# Side-chain replacements in a minibinder against dihydrofolate reductase

The starting design was a 63-residue minibinder, an N-terminal loop followed by two helices, modelled against the enzyme dihydrofolate reductase.

Target sequence: MTEIIAIAAVAKNNVIGKEGKIPWYIKEDFEHFKRLTIGHSCIMGMNTYESLPTKPLPKRENIVLTFDKDYNPSGTVVRHSFKEALDHCKGKDKVFICGGASVYKLGMEVADRLEITHIDKDYDGDTYFPKIDLDKWEVSDKEDHDQYSFVSYSRKHSI

Starting binder sequence: QPSSIFAYLVDEDSEKDPERLKAILKSLMEFAKNDQLTPEERRNLKEDMEYVYARIQELLKQQ

The binder's N-terminal loop ran past target Lys27, Lys34, Pro53 and Pro58. Its helices gathered Leu28, Phe31, Glu41, Leu45 and Asp48 around target Tyr25, while Gln36, in the connecting loop, reached target Tyr123 and Asp124.

All structures and outcomes came from a predictive model, and none was measured. Each variant was compared with its parent, the best design up to that point.

## The N-terminal loop and the helical face

Ser14Ile, in the N-terminal loop, left the predicted likelihood of binding about the same. Serine had no stable partner, whereas isoleucine rested against target Pro58, and binder Asp11 gained a salt bridge to target Lys59. Binder Phe6, however, lost its backbone hydrogen bond to target Lys34. The replacement was not kept.

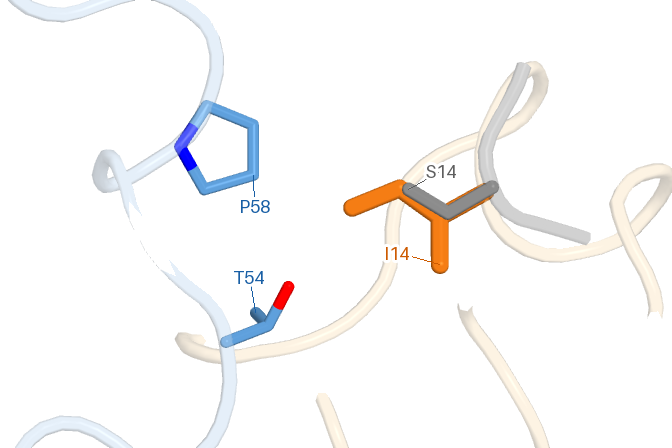
Ser14Ile beside target Thr54 and Pro58, with the old side chain in gray, the new one in orange and target residues in blue. Only one of the repeated predictions is pictured each time, with dashes for its possible hydrogen bonds; the text follows the consensus of the predictions, so the two can differ.

Leu28Arg, in the first helix, made the design less likely to bind, by the model. Leucine had lain against target Tyr25, and the variant could not be placed reliably. A charged group probably suited this nonpolar contact poorly.

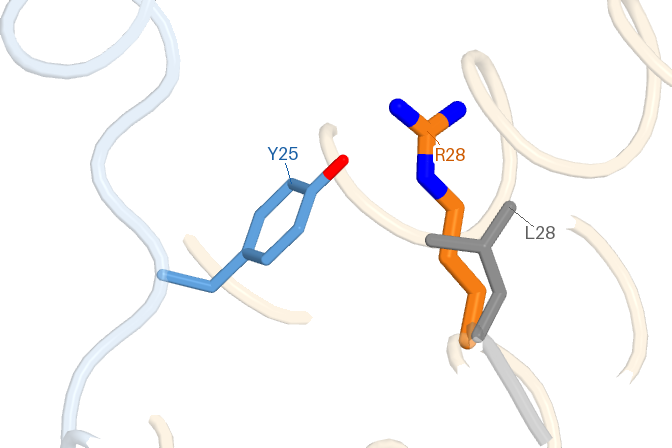
Leu28Arg next to target Tyr25.

The model also judged binding less likely with Ser27Ile and Glu41Tyr, one in each helix. Binder Ser27 had hydrogen-bonded to the backbone of target Pro53, and binder Glu41 to target Tyr123 and the Tyr25 backbone. No dependable pose emerged. Either larger side chain could have disrupted these bonds, but their effects were not separated.

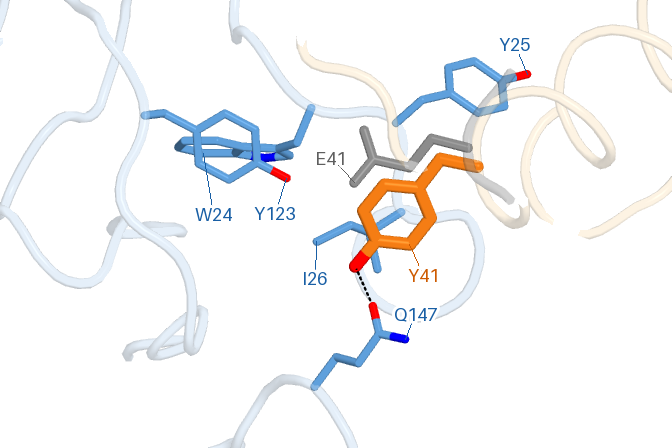
Glu41Tyr among target Trp24, Tyr25, Ile26 and Tyr123.

Arg20Ser with Ile24Phe, both in the first helix, made no clear difference to the prediction. Binder position 20 lost its hydrogen bond to target Thr54, while the backbone of binder Leu9 gained one, perhaps in compensation. Phenylalanine, like isoleucine before it, only grazed target Pro53 and Thr54.

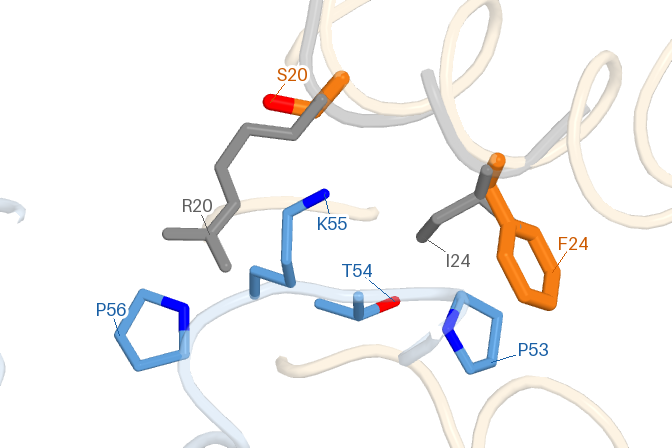
Arg20Ser and Ile24Phe near target Pro53, Thr54, Lys55 and Pro56.

## The two binder loops

With Gln36Ala in the connecting loop, predicted binding became less likely. Glutamine had lain along target Tyr123 and Asp124 and hydrogen-bonded to the latter's backbone. The variant's placement was uncertain, plausibly because alanine had neither the reach nor the amide for that bond.

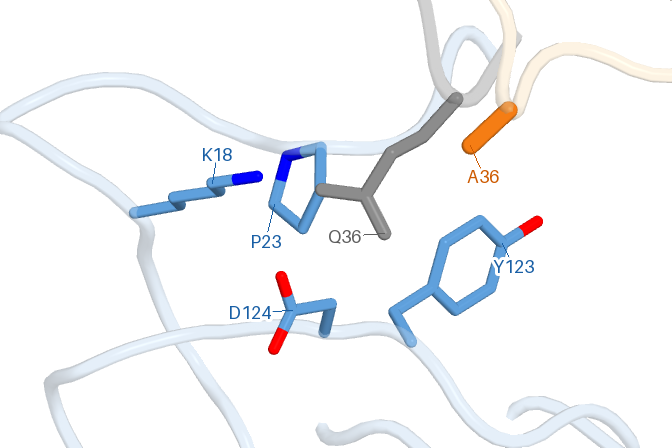
Gln36Ala with target Lys18, Pro23, Tyr123 and Asp124.

Tyr8Gln and Asp11Glu, in the N-terminal loop, together lowered the modelled chance of binding. Tyrosine had sat against target Phe30, Phe33 and Pro53. In a shifted pose, glutamine instead hydrogen-bonded to target Thr54, and glutamate formed salt bridges with target Lys34 and Arg60. Binder Phe6 and Ala7 lost their backbone bonds to target Lys34. The new polar contacts apparently did not make up for those bonds and the aromatic packing.

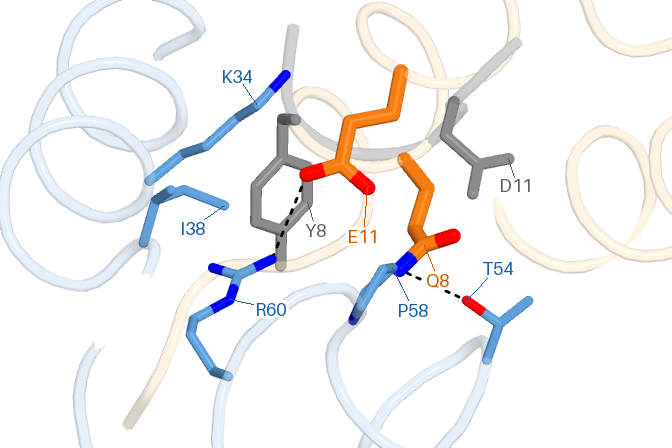
Tyr8Gln and Asp11Glu near target Lys34, Thr54, Pro58 and Arg60, with the old binder overlaid on the new pose.

Ala7Tyr combined with Ser14Ile gave a variant that was more likely to bind, by the model. Alanine had offered a backbone hydrogen bond to target Lys34; tyrosine leaned on target Glu31, and isoleucine again met target Pro58. Binder Asp11 and Asp13 both paired with target Lys59, and the binder's Leu9 backbone bonded to target Thr54. Since Ser14Ile alone had been neutral, the gain appeared to need the tyrosine, alone or with the isoleucine. This variant replaced the starting design as the parent.

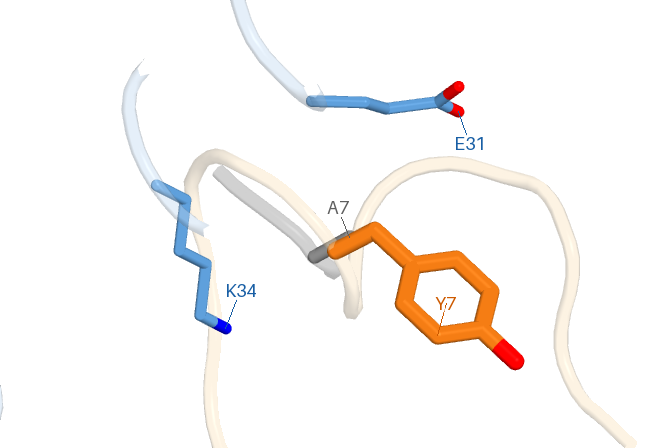
Ala7Tyr beside target Glu31 and Lys34.

Phe6Val left the design about as likely to bind in the model and was not retained. Valine lacked the backbone bond that phenylalanine had made to target Lys34, and binder Glu12 took over from Asp11 and Asp13 at target Lys59. The loop seemed able to trade one set of contacts for another.

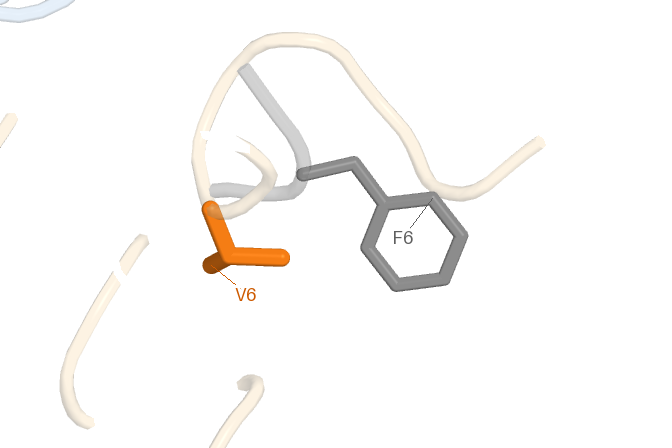
Phe6Val, with no target residue close enough to be drawn.

## The helices and their flanking loops

Ser27Met in the first helix and Leu45Tyr in the second made binding far less likely, according to the model. Serine had touched target Pro53 and leucine target Tyr25, and the variant had no trustworthy pose. Both replacements added bulk, so crowding at either site was a possible cause.

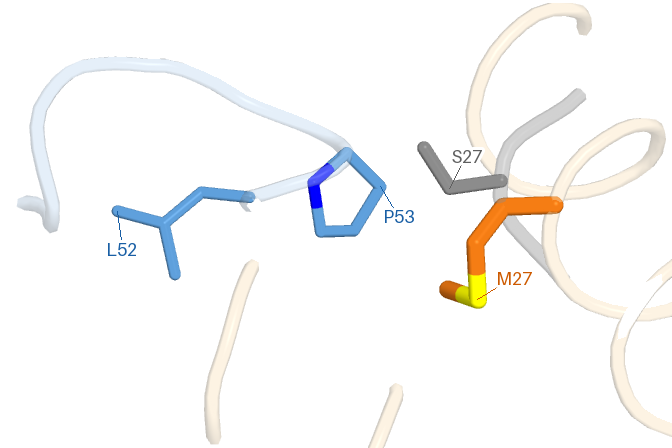
Ser27Met beside target Leu52 and Pro53.

The predicted chance of binding fell sharply with Asp11Trp and Gln36Lys, one in each loop. The first removed the carboxylate that paired with target Lys59, and the second the amide that bonded to the backbone of target Asp124. The model could not settle on a placement, and either loss may have contributed.

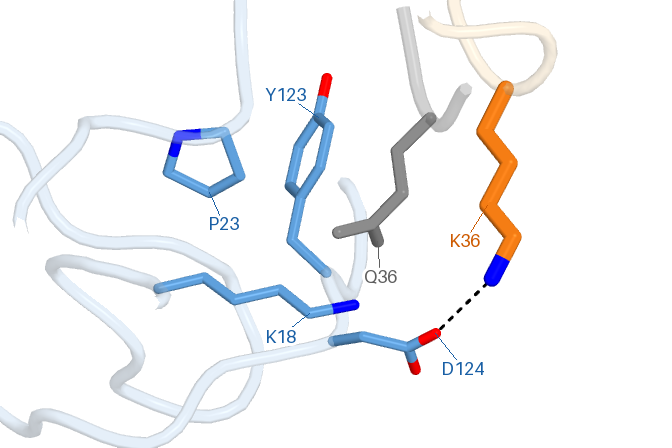
Gln36Lys with target Lys18, Pro23, Tyr123 and Asp124.

A variant carrying Asp11Thr and Leu45Val was much less likely to bind, by the model. Threonine touched target Pro58 and Lys59 but could not keep the salt bridge. Binder Asp13 also lost its bridge to that lysine, and binder Leu9 its backbone bond to target Thr54. Valine still reached target Tyr25, which suggested, without proving it, that the trouble lay in the loop.

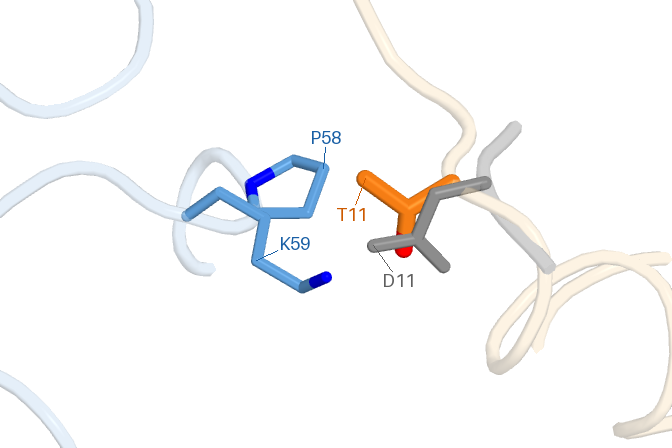
Asp11Thr next to target Pro58 and Lys59.

Gln36Asn with Leu45Ile greatly reduced the modelled likelihood of binding. No reliable pose showed what became of glutamine's contacts with target Tyr123 and Asp124, or leucine's with target Tyr25. Asparagine, one carbon shorter, may have failed to reach the target backbone, although the branching of isoleucine could also have mattered.

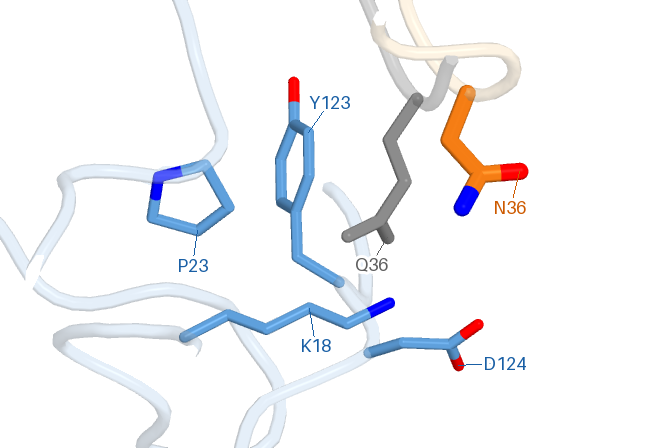
Gln36Asn with target Lys18, Pro23, Tyr123 and Asp124.

Leu9Met in the N-terminal loop and Arg20Lys in the first helix left the design less likely to bind, as modelled. Methionine kept leucine's contact with target Pro53 but not its backbone bond to target Thr54, and both salt bridges to target Lys59 disappeared. Lysine found no steady partner, though arginine had only brushed the target in this parent. A less well seated loop was one possible explanation.

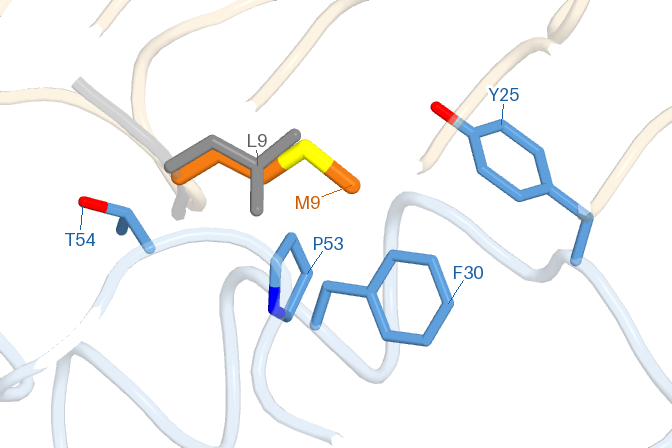
Leu9Met among target Tyr25, Phe30, Pro53 and Thr54.

## Around target residues 22 to 27

Ser3Gln, near the binder's N-terminus, had no appreciable effect on predicted binding and was not carried forward. Serine had made no lasting contact, and glutamine merely skimmed target Lys27, as might be expected at the edge of an interface.

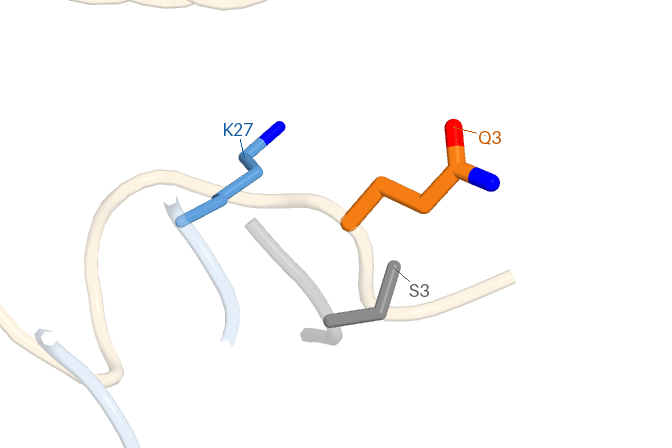
Ser3Gln near target Lys27.

Glu41Gln, in the second helix, made the design more likely to bind, by the model. Both side chains lay against target Trp24, Tyr25 and Ile26 and hydrogen-bonded to target Tyr123 and the Tyr25 backbone, so the contacts did not explain the gain. A neutral amide of the same size may have been easier to bury there than a carboxylate. This variant became the parent.

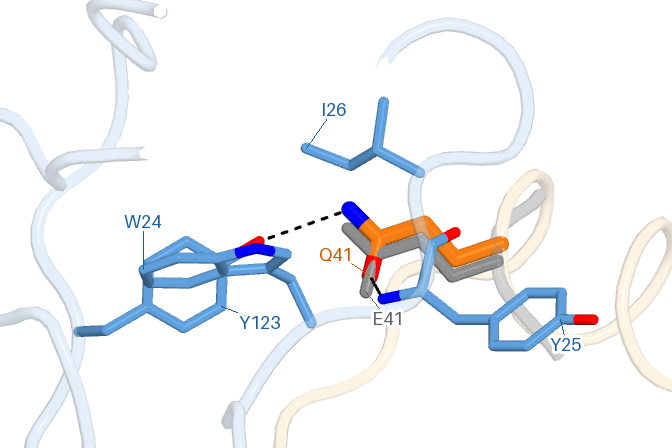
Glu41Gln among target Trp24, Tyr25, Ile26 and Tyr123.

Further along that helix, Asn44Asp with Leu45Val lowered the predicted likelihood of binding. Aspartate lay more closely against target Tyr25 and Lys27 than asparagine had, and valine stayed on target Tyr25. Elsewhere, binder Gln41 lost its packing against target Trp24, binder Asn34 its packing against target Pro23, and binder Leu9 its bond to target Thr54. These scattered losses may have outweighed the local gain.

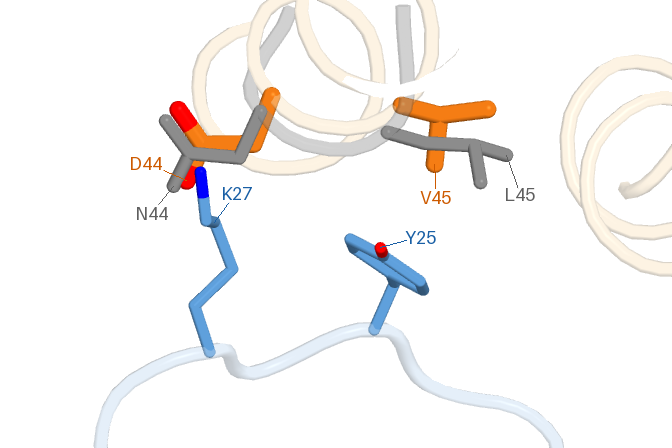
Asn44Asp and Leu45Val beside target Tyr25 and Lys27.

Glu30Asp and Phe31Trp, in the first helix, raised the modelled chance of binding. In the parent, phenylalanine had packed only against target Tyr25. Tryptophan reached target Ile22, Trp24, Tyr25, Phe30 and Pro53 and hydrogen-bonded to the Trp24 backbone, while aspartate gave up glutamate's faint contact with target Lys21. The larger ring and its NH donor offered a plausible explanation, but neither replacement was tested alone. Both passed into the new parent.

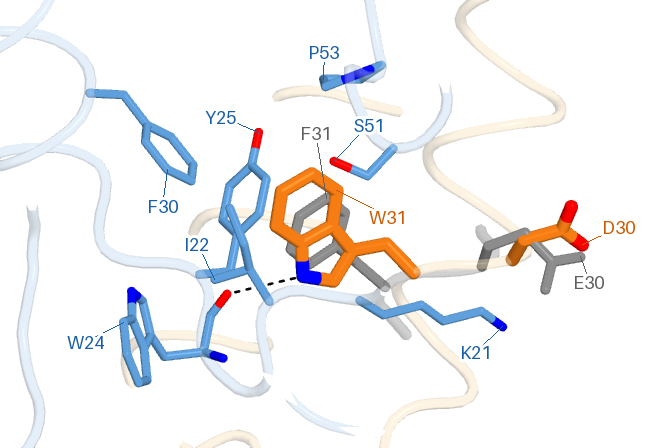
Phe31Trp and Glu30Asp with target Lys21, Ile22, Trp24, Tyr25, Phe30 and Pro53.

## Loop and helix positions across the interface

Tyr7Glu with Arg20Lys produced a variant about as likely to bind as its parent, by the model. Tyrosine had by then lain against target Lys34, Ile38 and Lys59, with a backbone bond to target Arg60; glutamate made only a backbone bond to target Lys34. Lysine lost arginine's hydrogen bond to the backbone of target Lys55. Those contacts seemed dispensable in this background, and the parent was retained.

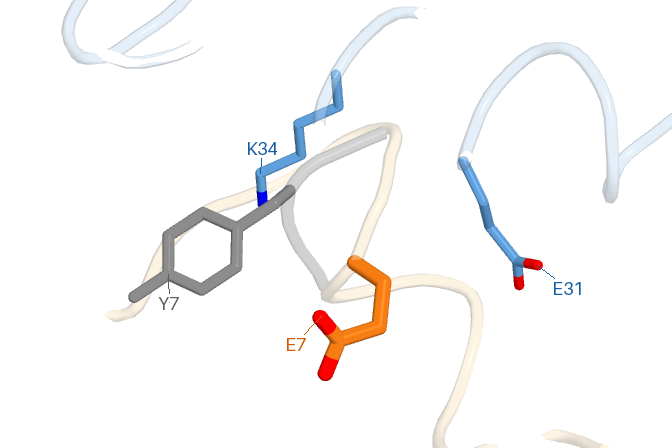
Tyr7Glu near target Glu31 and Lys34, with the old binder overlaid on the new pose.

Asn34Gly in the connecting loop and Leu45Val in the second helix left the prediction essentially unchanged and were not adopted. Glycine lost asparagine's packing and hydrogen bond at target Pro23. Valine remained on target Tyr25, joined there by binder Asn44. Valine could thus be tolerated, which hinted that its earlier results depended on the accompanying replacements or on the parent.

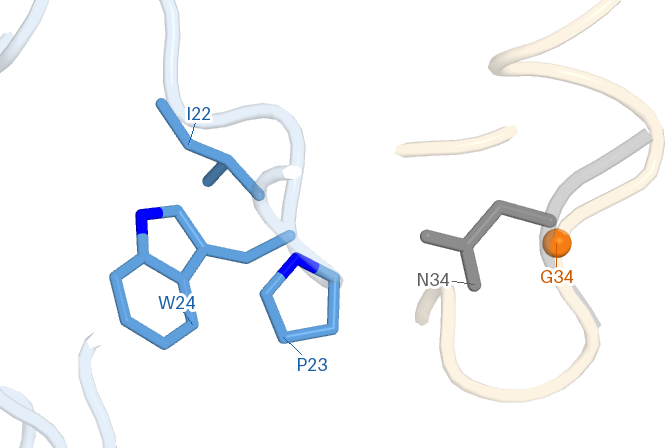
Asn34Gly beside target Ile22, Pro23 and Trp24.

## The interface as a whole

The best design carried Ala7Tyr, Ser14Ile, Glu30Asp, Phe31Trp and Glu41Gln. By the model, it was far more likely to bind than the starting design, and its interface was predicted with confidence.

Final binder sequence: QPSSIFYYLVDEDIEKDPERLKAILKSLMDWAKNDQLTPEQRRNLKEDMEYVYARIQELLKQQ

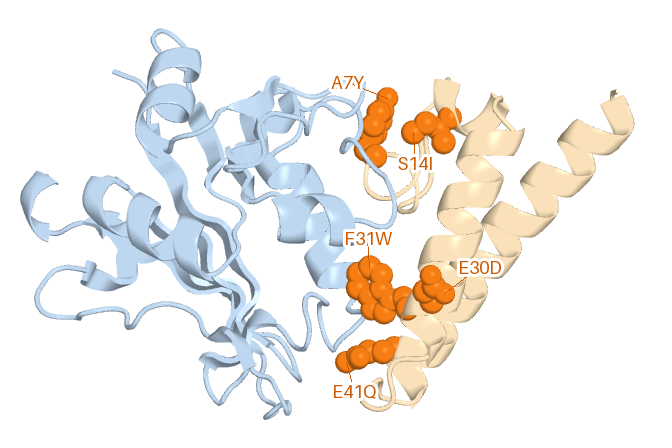
The final complex, with the target in pale blue, the binder in pale orange and side chains that differ from the start as orange spheres.

The predictions favored a binder built around target Trp24 and Tyr25. On the binder, this meant nonpolar Leu28, a modest aliphatic residue at 45, neutral glutamine at 41, and tryptophan at 31, tested only alongside Asp30. Binder Asp48, never varied, linked target Tyr25 and Lys27. On the flanks, the predictions favored keeping binder Gln36 against the backbone of target Asp124, and an N-terminal loop with aromatic Tyr8, Leu9 near target Pro53 and Thr54, and aspartate at 11 near target Lys59. Binder Tyr7 with Ile14 helped when introduced, although the tyrosine later appeared replaceable, and binder positions 3, 6, 20 and 34 tolerated at least one change.

The predictions disfavored arginine at binder position 28 and every variant that replaced Gln36. On the weaker evidence of paired replacements, they also argued against added bulk at binder positions 27, 41 and 45, and against giving up Tyr8, Leu9 or Asp11.